# Substitutions in a minibinder against a bacterial histidine kinase

The target was a bacterial histidine kinase, possibly a single domain of it.

Target sequence: MEDISLHLLDLAQNSISAGANLVEISIREDREKDHKWVQISDNGKGMDEEQVNKVYDPFYTTRTTRKVGLGIPMFKASAEASGGKLEMISQKGKGTTLLALFIDSHIDCLPLGKMEETIAALIFMNPEVDFVYTHENNCRQFLLDTRQIREVIGEVNIADPEIVNWITIYIKEGLEELYGGV

Starting binder sequence: QPSDYSAEELREEYAMVQSGALSSREALERVERILAVLRKQKGMSDEQKALYYEFIKAWFTLKREVHRQ

Predicted starting complex, target first:
Amino acid sequence: MEDISLHLLDLAQNSISAGANLVEISIREDREKDHKWVQISDNGKGMDEEQVNKVYDPFYTTRTTRKVGLGIPMFKASAEASGGKLEMISQKGKGTTLLALFIDSHIDCLPLGKMEETIAALIFMNPEVDFVYTHENNCRQFLLDTRQIREVIGEVNIADPEIVNWITIYIKEGLEELYGGV
Amino acid sequence: QPSDYSAEELREEYAMVQSGALSSREALERVERILAVLRKQKGMSDEQKALYYEFIKAWFTLKREVHRQ
């Protein structure tokens, strides 16, 4: 994977396949601690203990098992390459949360990538699913919540190309402001 | 029932929002009140739907401006 945003695009497909109607993506950057926390949570069907163990088992990469938990081993490897880690909490009937730590200054830490493109693509392909994207650095915060967008667009389809374009610009410009407009 | 917006009324409201006479926060509040009516309004003409989209676009812009402040 070239960046964290592409990992998240892959991981969100697991949430969609699990029947989630809410997917939450959170990025928290702490410059003092040199940490980038990346979290993805869903309210899909979740996994029991046996399924969780299989997702981490290298032998589980057989062709038939690759459809469940795809991209999780790669995301774990990416976090670990930066000196970080991956934790997973899943419960059948409740959903799944992945929480990754990246050591932000590490030479092998992946760049964030174009989060506006990832979120816009997820919304376009899954108009019935709600997405919440939160991004914090030390002193600034950005939020996109499709539930708030639905309140203003009424019965207009959120996947309407004009709506998706405005969402893309909103995220892109919000992230530029978060990083000081550079 | 609360009055639906005519196309003429929407053009006038949009001009007010775009005039620069309102602060970003005042404009956002006004746009949100207008959108609360429009999302429930039925039978809109093509012009009214086009203006509805302009108010949605304005909402995204104003949300960013208010958050920046």
């Amino acid at each position: 994977m070239e960046d964290i945003s592409l990992h998240l695009l892959d991981l969100a497909q697991n949430s969609i396949s699990a029947g989630a109607n809410l997917v939450e993506i959170s990025i928290r950057e702490d410059r003092e601690k040199d940490h980038k926390w990346v979290q993805i949570s869903d309210n899909g069907k979740g996994m029991d203990e046996e399924q969780v163990n299989k997702v981490y088992d290298p032998f589980y990469t057989t062709r038939t098992t690759r459809k469940v938990g795809l991209g999780i081993p790669m995301f774990k490897a990416s976090a670990e390459a930066s000196g970080g880690k991956l934790e997973m909490i899943s419960q059948k009937g409740k959903g799944t949360t992945l929480l990754a730590l990246f050591i932000d200054s590490h030479i092998d830490c992946l760049p964030l990538g174009k989060m506006e493109e990832t979120i816009a693509a997820l919304i376009f392909m899954n108009p019935e699913v709600d997405f919440v994207y939160t991004h914090e650095n030390n002193c600034r915060q950005f939020l996109l919540d499709t539930r708030q967008i639905r309140e203003v667009i009424g019965e207009v389809n959120i996947a309407d190309p004009e709506i998706v374009n405005w969402i893309t610009i909103y995220i892109k410009e919000g992230l530029e402001e978060l990083y000081g407009g550079v | 029932q609360p009055s639906d917006y005519s196309a003429e009324e929407l053009r006038e409201e949009y001009a007010m929002v775009q005039s620069g006479a309102l602060s970003s926060r005042e404009a956002l509040e006004r746009v949100e009140r207008i959108l609360a009516v429009l999302r429930k309004q039925k039978g809109m003409s093509d012009e009214q739907k086009a203006l509805y989209y302009e108010f949605i676009k304005a909402w995204f812009t104003l949300k960013r401006e208010v958050h920046r402040q």

All structures and effects described here were predicted by modelling, and none was measured in an experiment.

## Trial 1: Phe60→Gln

The starting design served as the first baseline. Its Phe60, in helix 3, lay against target residues Ile149, Trp166, Ile167 and Tyr170. Phe60→Gln was predicted to be severely damaging and was not kept. The variant could not be placed on the target with confidence. A flexible, polar amide was probably a poor substitute for a flat ring on this hydrophobic patch.

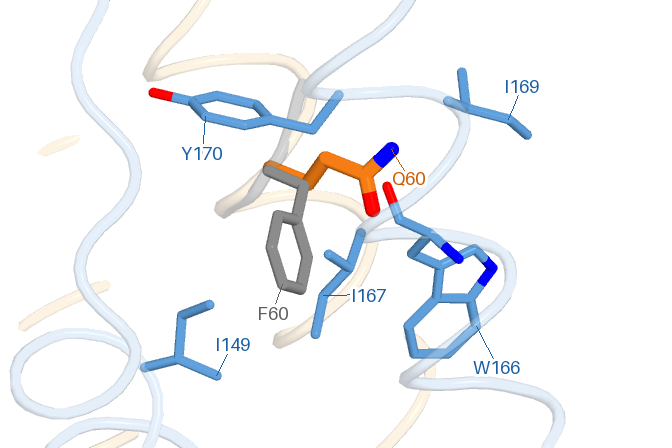
Phe60→Gln overlaid on the earlier design's pose, with the old side chain in gray, the new one in orange, and target Ile149, Trp166, Ile167, Ile169 and Tyr170 in blue. These views use one predicted model apiece and draw its polar contacts as dashes; the text goes by what most predictions agree on, which may be fewer bonds.

## Trial 2: Lys42→Thr

Lys42→Thr changed a binder loop residue that had no lasting contact with the target. The substitution was predicted to be tolerated, and the baseline stayed as it was. Threonine did not engage the target either, which may explain why a shorter, uncharged side chain made so little difference.

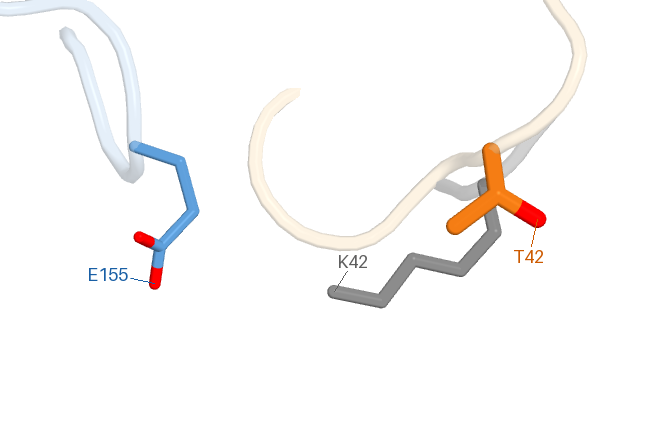
Binder Lys42→Thr, shown with target Glu155.

## Trial 3: Tyr53→Ala

In binder helix 3, Tyr53→Ala removed a side chain that rested on target Val156, Asp160, Glu162 and Trp166 and hydrogen-bonded to Asp160. The modelled interface deteriorated sharply, so tyrosine was retained. Alanine only grazed target Trp166, and binder Ile56 also lost contact with target Ile163. The tyrosine seemed to supply both packing and a polar anchor while helping to seat its neighbour.

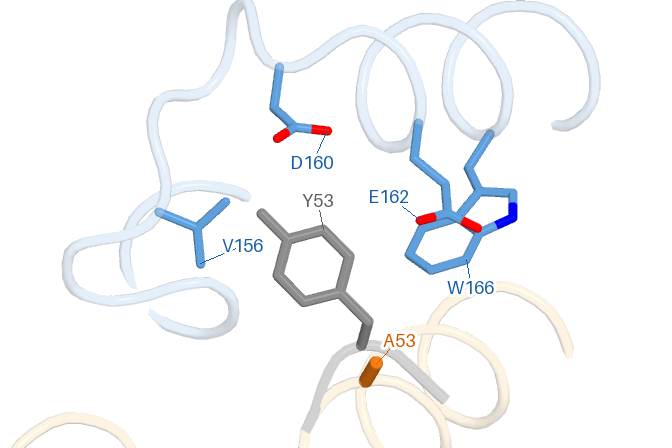
Binder Tyr53→Ala among target Val156, Asp160, Glu162 and Trp166.

## Trial 4: Arg39→Lys

Binder Arg39, in helix 2, leaned on target Glu151 and hydrogen-bonded to its backbone. Arg39→Lys was predicted to stabilize the complex, and the variant became the baseline. Lysine preserved the backbone hydrogen bond, formed a salt bridge with Glu151 and touched target Gly154. Since the charge was unchanged, the gain probably came from how the smaller charged group fitted at the end of this target helix.

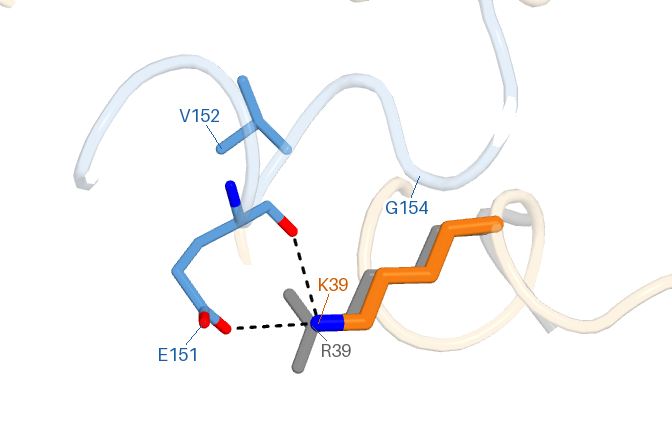
Binder Arg39→Lys beside target Glu151, Val152 and Gly154.

## Trial 5: Tyr52→Arg/Glu54→Lys/Lys57→Glu

Tyr52→Arg/Glu54→Lys/Lys57→Glu altered three positions in binder helix 3. Tyr52 had hydrogen-bonded to the backbone of target Ile153 and touched target Val156, Glu54 had no consistent partner, and Lys57 had lain against target Trp166. The modelled interface improved, and all three substitutions entered the baseline.

Arg52 kept the backbone hydrogen bond and exchanged the Val156 contact for a salt bridge with target Glu155. Lys54 made no regular contact, while Glu57 still rested on Trp166. The new charge pair at an acidic target loop was a plausible source of the gain, but no substitution was tested separately.

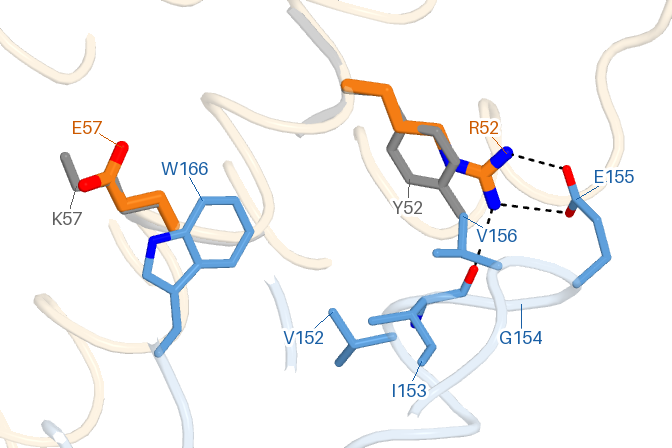
Binder Tyr52→Arg/Lys57→Glu with target residues Val152 to Val156 and Trp166.

## Trial 6: Lys63→Leu

Lys63→Leu replaced a residue of binder helix 3 that lay against target Tyr170. The modelled interface was neither better nor worse, and the baseline kept lysine. Leucine also touched Tyr170, and binder Trp59 picked up a contact with target Gln148. Nonpolar carbons from either side chain apparently sufficed against the ring, with little need for the charge.

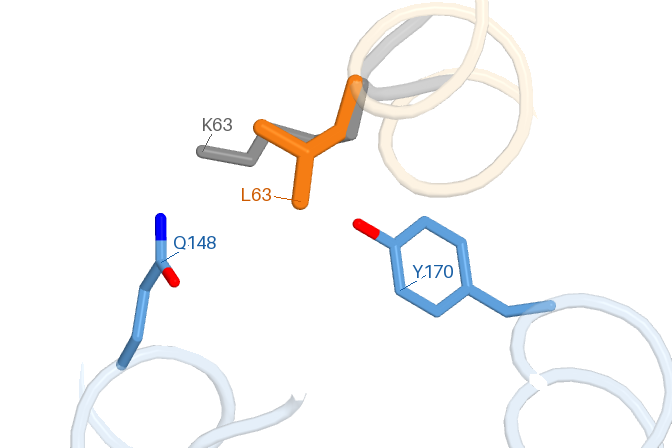
Binder Lys63→Leu with target Gln148 and Tyr170.

## Trial 7: Glu57→Trp

Binder Glu57 sat against target Trp166, and Glu57→Trp put a large aromatic group in its place. This was predicted to destabilize the complex greatly and was discarded. The new tryptophan touched Trp166 and also reached target Ile169, so the contacts alone did not explain the loss. Its bulk may have disturbed the way helix 3 lay on the target.

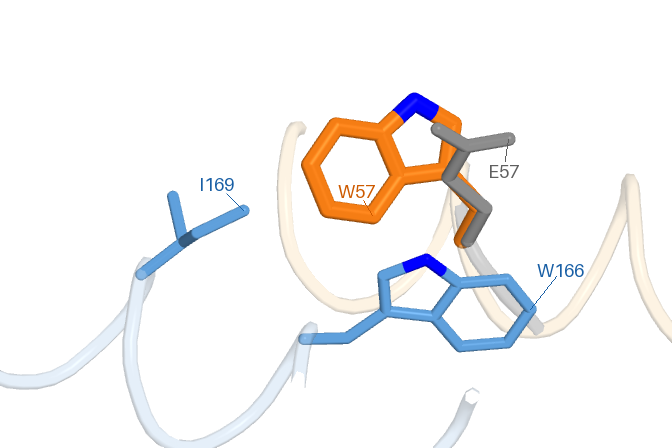
Binder Glu57→Trp beside target Trp166 and Ile169.

## Trial 8: Phe60→Val

Phe60→Val placed a small hydrophobic residue where the binder's ring had met target Ile149, Trp166, Ile167 and Tyr170. A steep deterioration of the modelled interface followed, and phenylalanine stayed. No reliable bound arrangement emerged. Hydrophobicity alone appeared insufficient: valine was probably too short to span the patch, and its branched shape is also less suited to a helix.

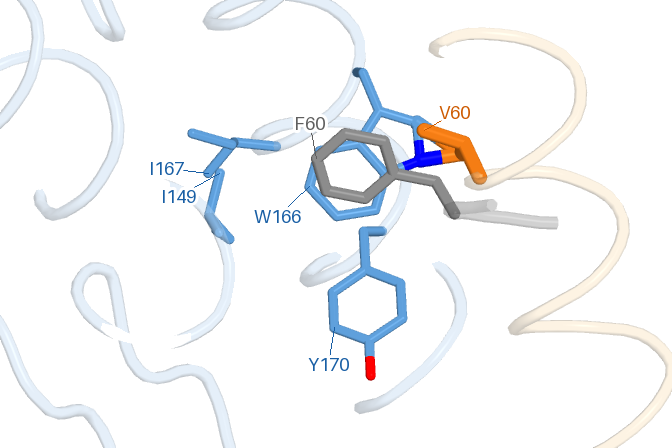
Binder Phe60→Val with target Ile149, Trp166, Ile167 and Tyr170.

## Trial 9: Trp59→Tyr

Trp59, in binder helix 3, covered target Ile149 and Val152. Trp59→Tyr was predicted to be highly damaging, leaving the baseline unchanged. Tyrosine still met Val152 but no longer reached Ile149. The broad double ring of tryptophan was probably needed to bridge these two aliphatic side chains, which lie a helical turn apart.

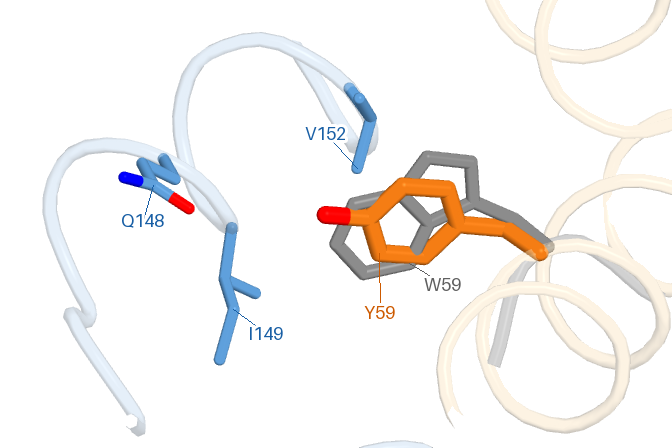
Binder Trp59→Tyr alongside target Gln148, Ile149 and Val152.

## Trial 10: Arg64→Glu

Arg64→Glu reversed the charge of a binder helix 3 residue that touched target Tyr170 and formed a salt bridge with target Glu177. The substitution was predicted to destabilize the complex and was dropped. Glutamate maintained the Tyr170 contact but brought its negative charge close to Glu177. Replacing attraction with repulsion was the likely cost.

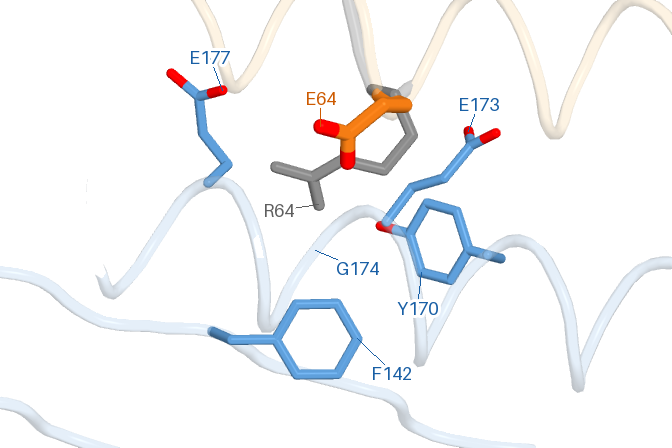
Binder Arg64→Glu with target Phe142, Tyr170, Glu173, Gly174 and Glu177.

## Trial 11: Glu57→Asp

Glu57→Asp shortened the binder side chain resting on target Trp166 by one methylene group while preserving its charge. The modelled interface deteriorated, so glutamate remained. Aspartate still touched Trp166, leaving no obvious explanation in the contacts. It may have offered less surface to the ring, or its lower helix propensity may have mattered.

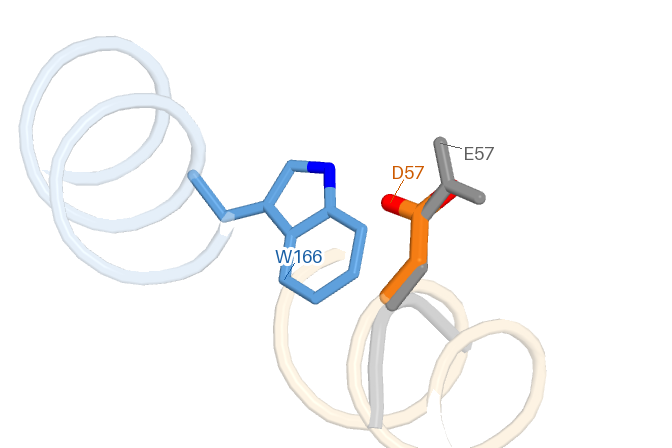
Binder Glu57→Asp next to target Trp166.

## Trial 12: Phe60→Tyr

Phe60→Tyr added a hydroxyl to the binder ring nestled among target Ile149, Trp166, Ile167 and Tyr170. The complex was predicted to be strongly destabilized, and the substitution was set aside. Modelling gave no dependable placement for the variant. The site may have lacked room for the hydroxyl, or a hydrogen-bond partner to offset its burial. Together with the glutamine and valine results, this suggested a requirement for both ring shape and nonpolar character.

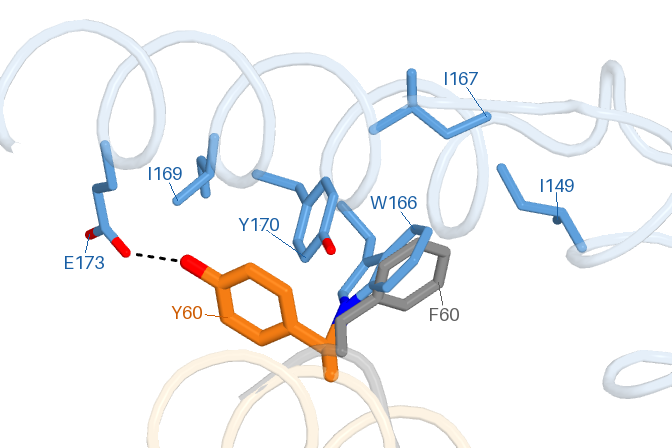
Binder Phe60→Tyr with target Ile149, Trp166, Ile167, Ile169, Tyr170 and Glu173.

## Trial 13: Glu57→Phe

With Glu57→Phe, a phenyl ring replaced the acidic binder side chain lying on target Trp166. The change was predicted to be very damaging and was not carried forward. Phenylalanine itself touched Trp166, but binder Tyr53 and Ile56 both lost contact with that residue. A rigid ring here probably interfered with the surrounding fit, whereas the slender, flexible glutamate could share the surface.

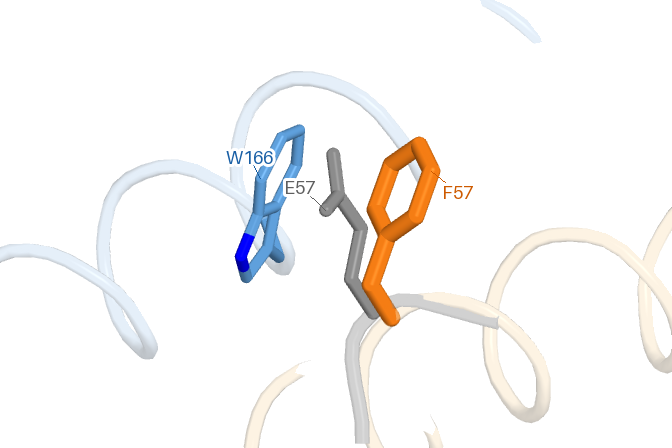
Binder Glu57→Phe beside target Trp166.

## Trial 14: Phe60→Val/Lys63→His/Arg68→Lys

Phe60→Val/Lys63→His/Arg68→Lys changed the later part of binder helix 3. Phe60 had occupied the patch formed by target Ile149, Trp166, Ile167 and Tyr170, Lys63 had touched Tyr170, and Arg68 had lain against target Glu177 in a salt bridge. The modelled interface deteriorated severely, and none of the three was kept.

The binder's position was too uncertain for new contacts to be assigned. Phe60→Val had caused a large loss alone and could have accounted for this one, so little could be inferred about the other two substitutions.

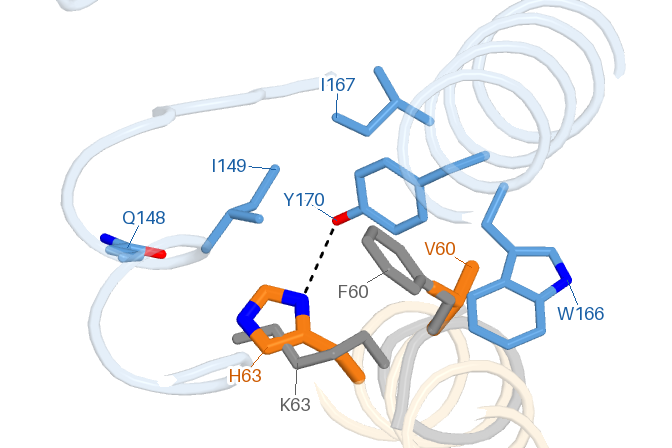
Binder Phe60→Val/Lys63→His with target Gln148, Ile149, Trp166, Ile167 and Tyr170.

## Trial 15: Asp4→His/Lys63→Leu/His67→Gln

Asp4→His/Lys63→Leu/His67→Gln combined a change in a binder loop with two in helix 3. Asp4 had no persistent target contact, Lys63 had rested on target Tyr170, and His67 had hydrogen-bonded to the backbone of target Gln141. The set was predicted to be tolerated without benefit, and the baseline stood.

His4 found no steady partner, Leu63 kept the Tyr170 contact, and binder Trp59 again reached target Gln148. Gln67 hydrogen-bonded to Tyr170 instead of Gln141, so one polar contact may have compensated for the other.

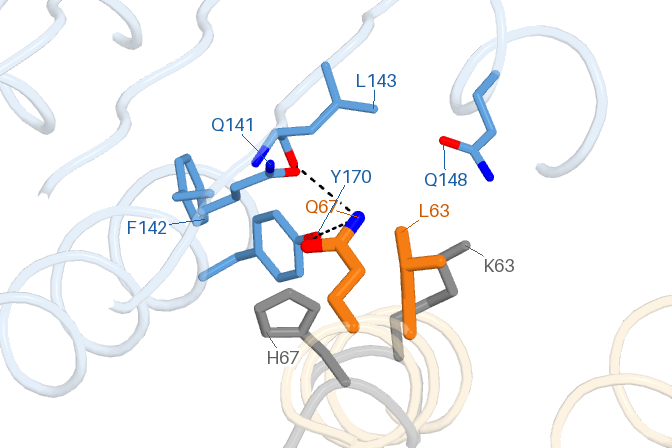
Binder Lys63→Leu/His67→Gln with target Gln141, Phe142, Leu143, Gln148 and Tyr170.

## Trial 16: Thr61→Pro/Lys63→Leu/His67→Leu

Thr61→Pro/Lys63→Leu/His67→Leu fell entirely within binder helix 3. Thr61 had made no regular contact, Lys63 had touched target Tyr170, and His67 had hydrogen-bonded to the backbone of target Gln141. The combination was predicted to be damaging and was not adopted.

Pro61 did not engage the target, Leu63 met Tyr170, and both Leu63 and binder Trp59 touched target Gln148. Leu67 lost the hydrogen bond and merely brushed Tyr170. Because Lys63→Leu had been neutral alone, the likelier causes were proline straining the helix and the missing hydrogen bond, although the two could not be separated.

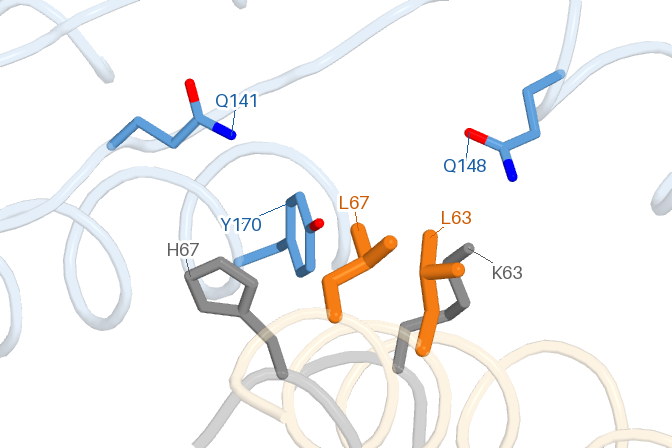
Binder Lys63→Leu/His67→Leu with target Gln141, Gln148 and Tyr170.

## The resulting design

The best design was the baseline set in trial 5, carrying Arg39→Lys/Tyr52→Arg/Glu54→Lys/Lys57→Glu. Together these substitutions were predicted to be highly advantageous relative to the start, and the interface was modelled with confidence. Binder Lys39 retained its contacts with target Gly154 and the backbone of target Glu151, although the salt bridge seen in trial 4 did not persist.

Final binder sequence: QPSDYSAEELREEYAMVQSGALSSREALERVERILAVLKKQKGMSDEQKALRYKFIEAWFTLKREVHRQ

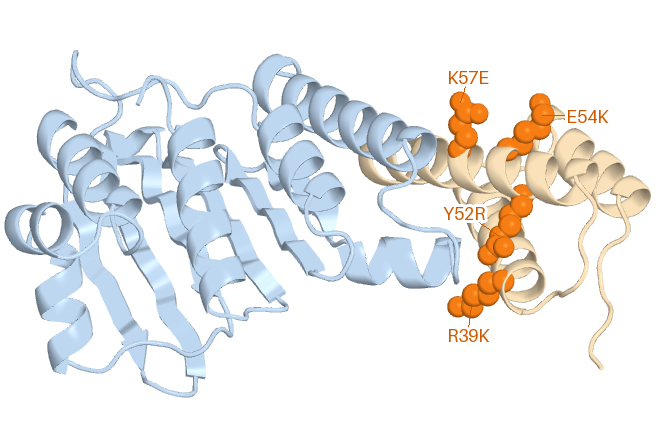
The whole final complex, with the target in pale blue, the binder in pale orange, and side chains that differ from the start as orange spheres.

## What the predictions favored

The predictions favored an aromatic core on binder helix 3. Phe60 supplied a nonpolar ring for target Ile149, Trp166, Ile167 and Tyr170, Trp59 spanned target Ile149 and Val152, and Tyr53 combined packing with a hydrogen bond to target Asp160. Binder Leu35 and Ile56 added aliphatic contacts but were never varied.

Around this core, the favored design matched acidic target residues with basic side chains: binder Lys39 near Glu151, Arg52 with Glu155, and Arg64 and Arg68 with Glu177. At binder position 57, glutamate was preferred to aspartate or an aromatic ring. Binder positions 4, 42, 63 and 67 each tolerated an alternative without gain.

The changes to avoid in the binder, according to the modelling, were shrinking any of the three core aromatics, adding polarity at position 60, placing a bulky ring at 57 and putting a negative charge at 64. Proline within helix 3 and loss of hydrogen bonding at 67 were also suspect, though they were tested only together.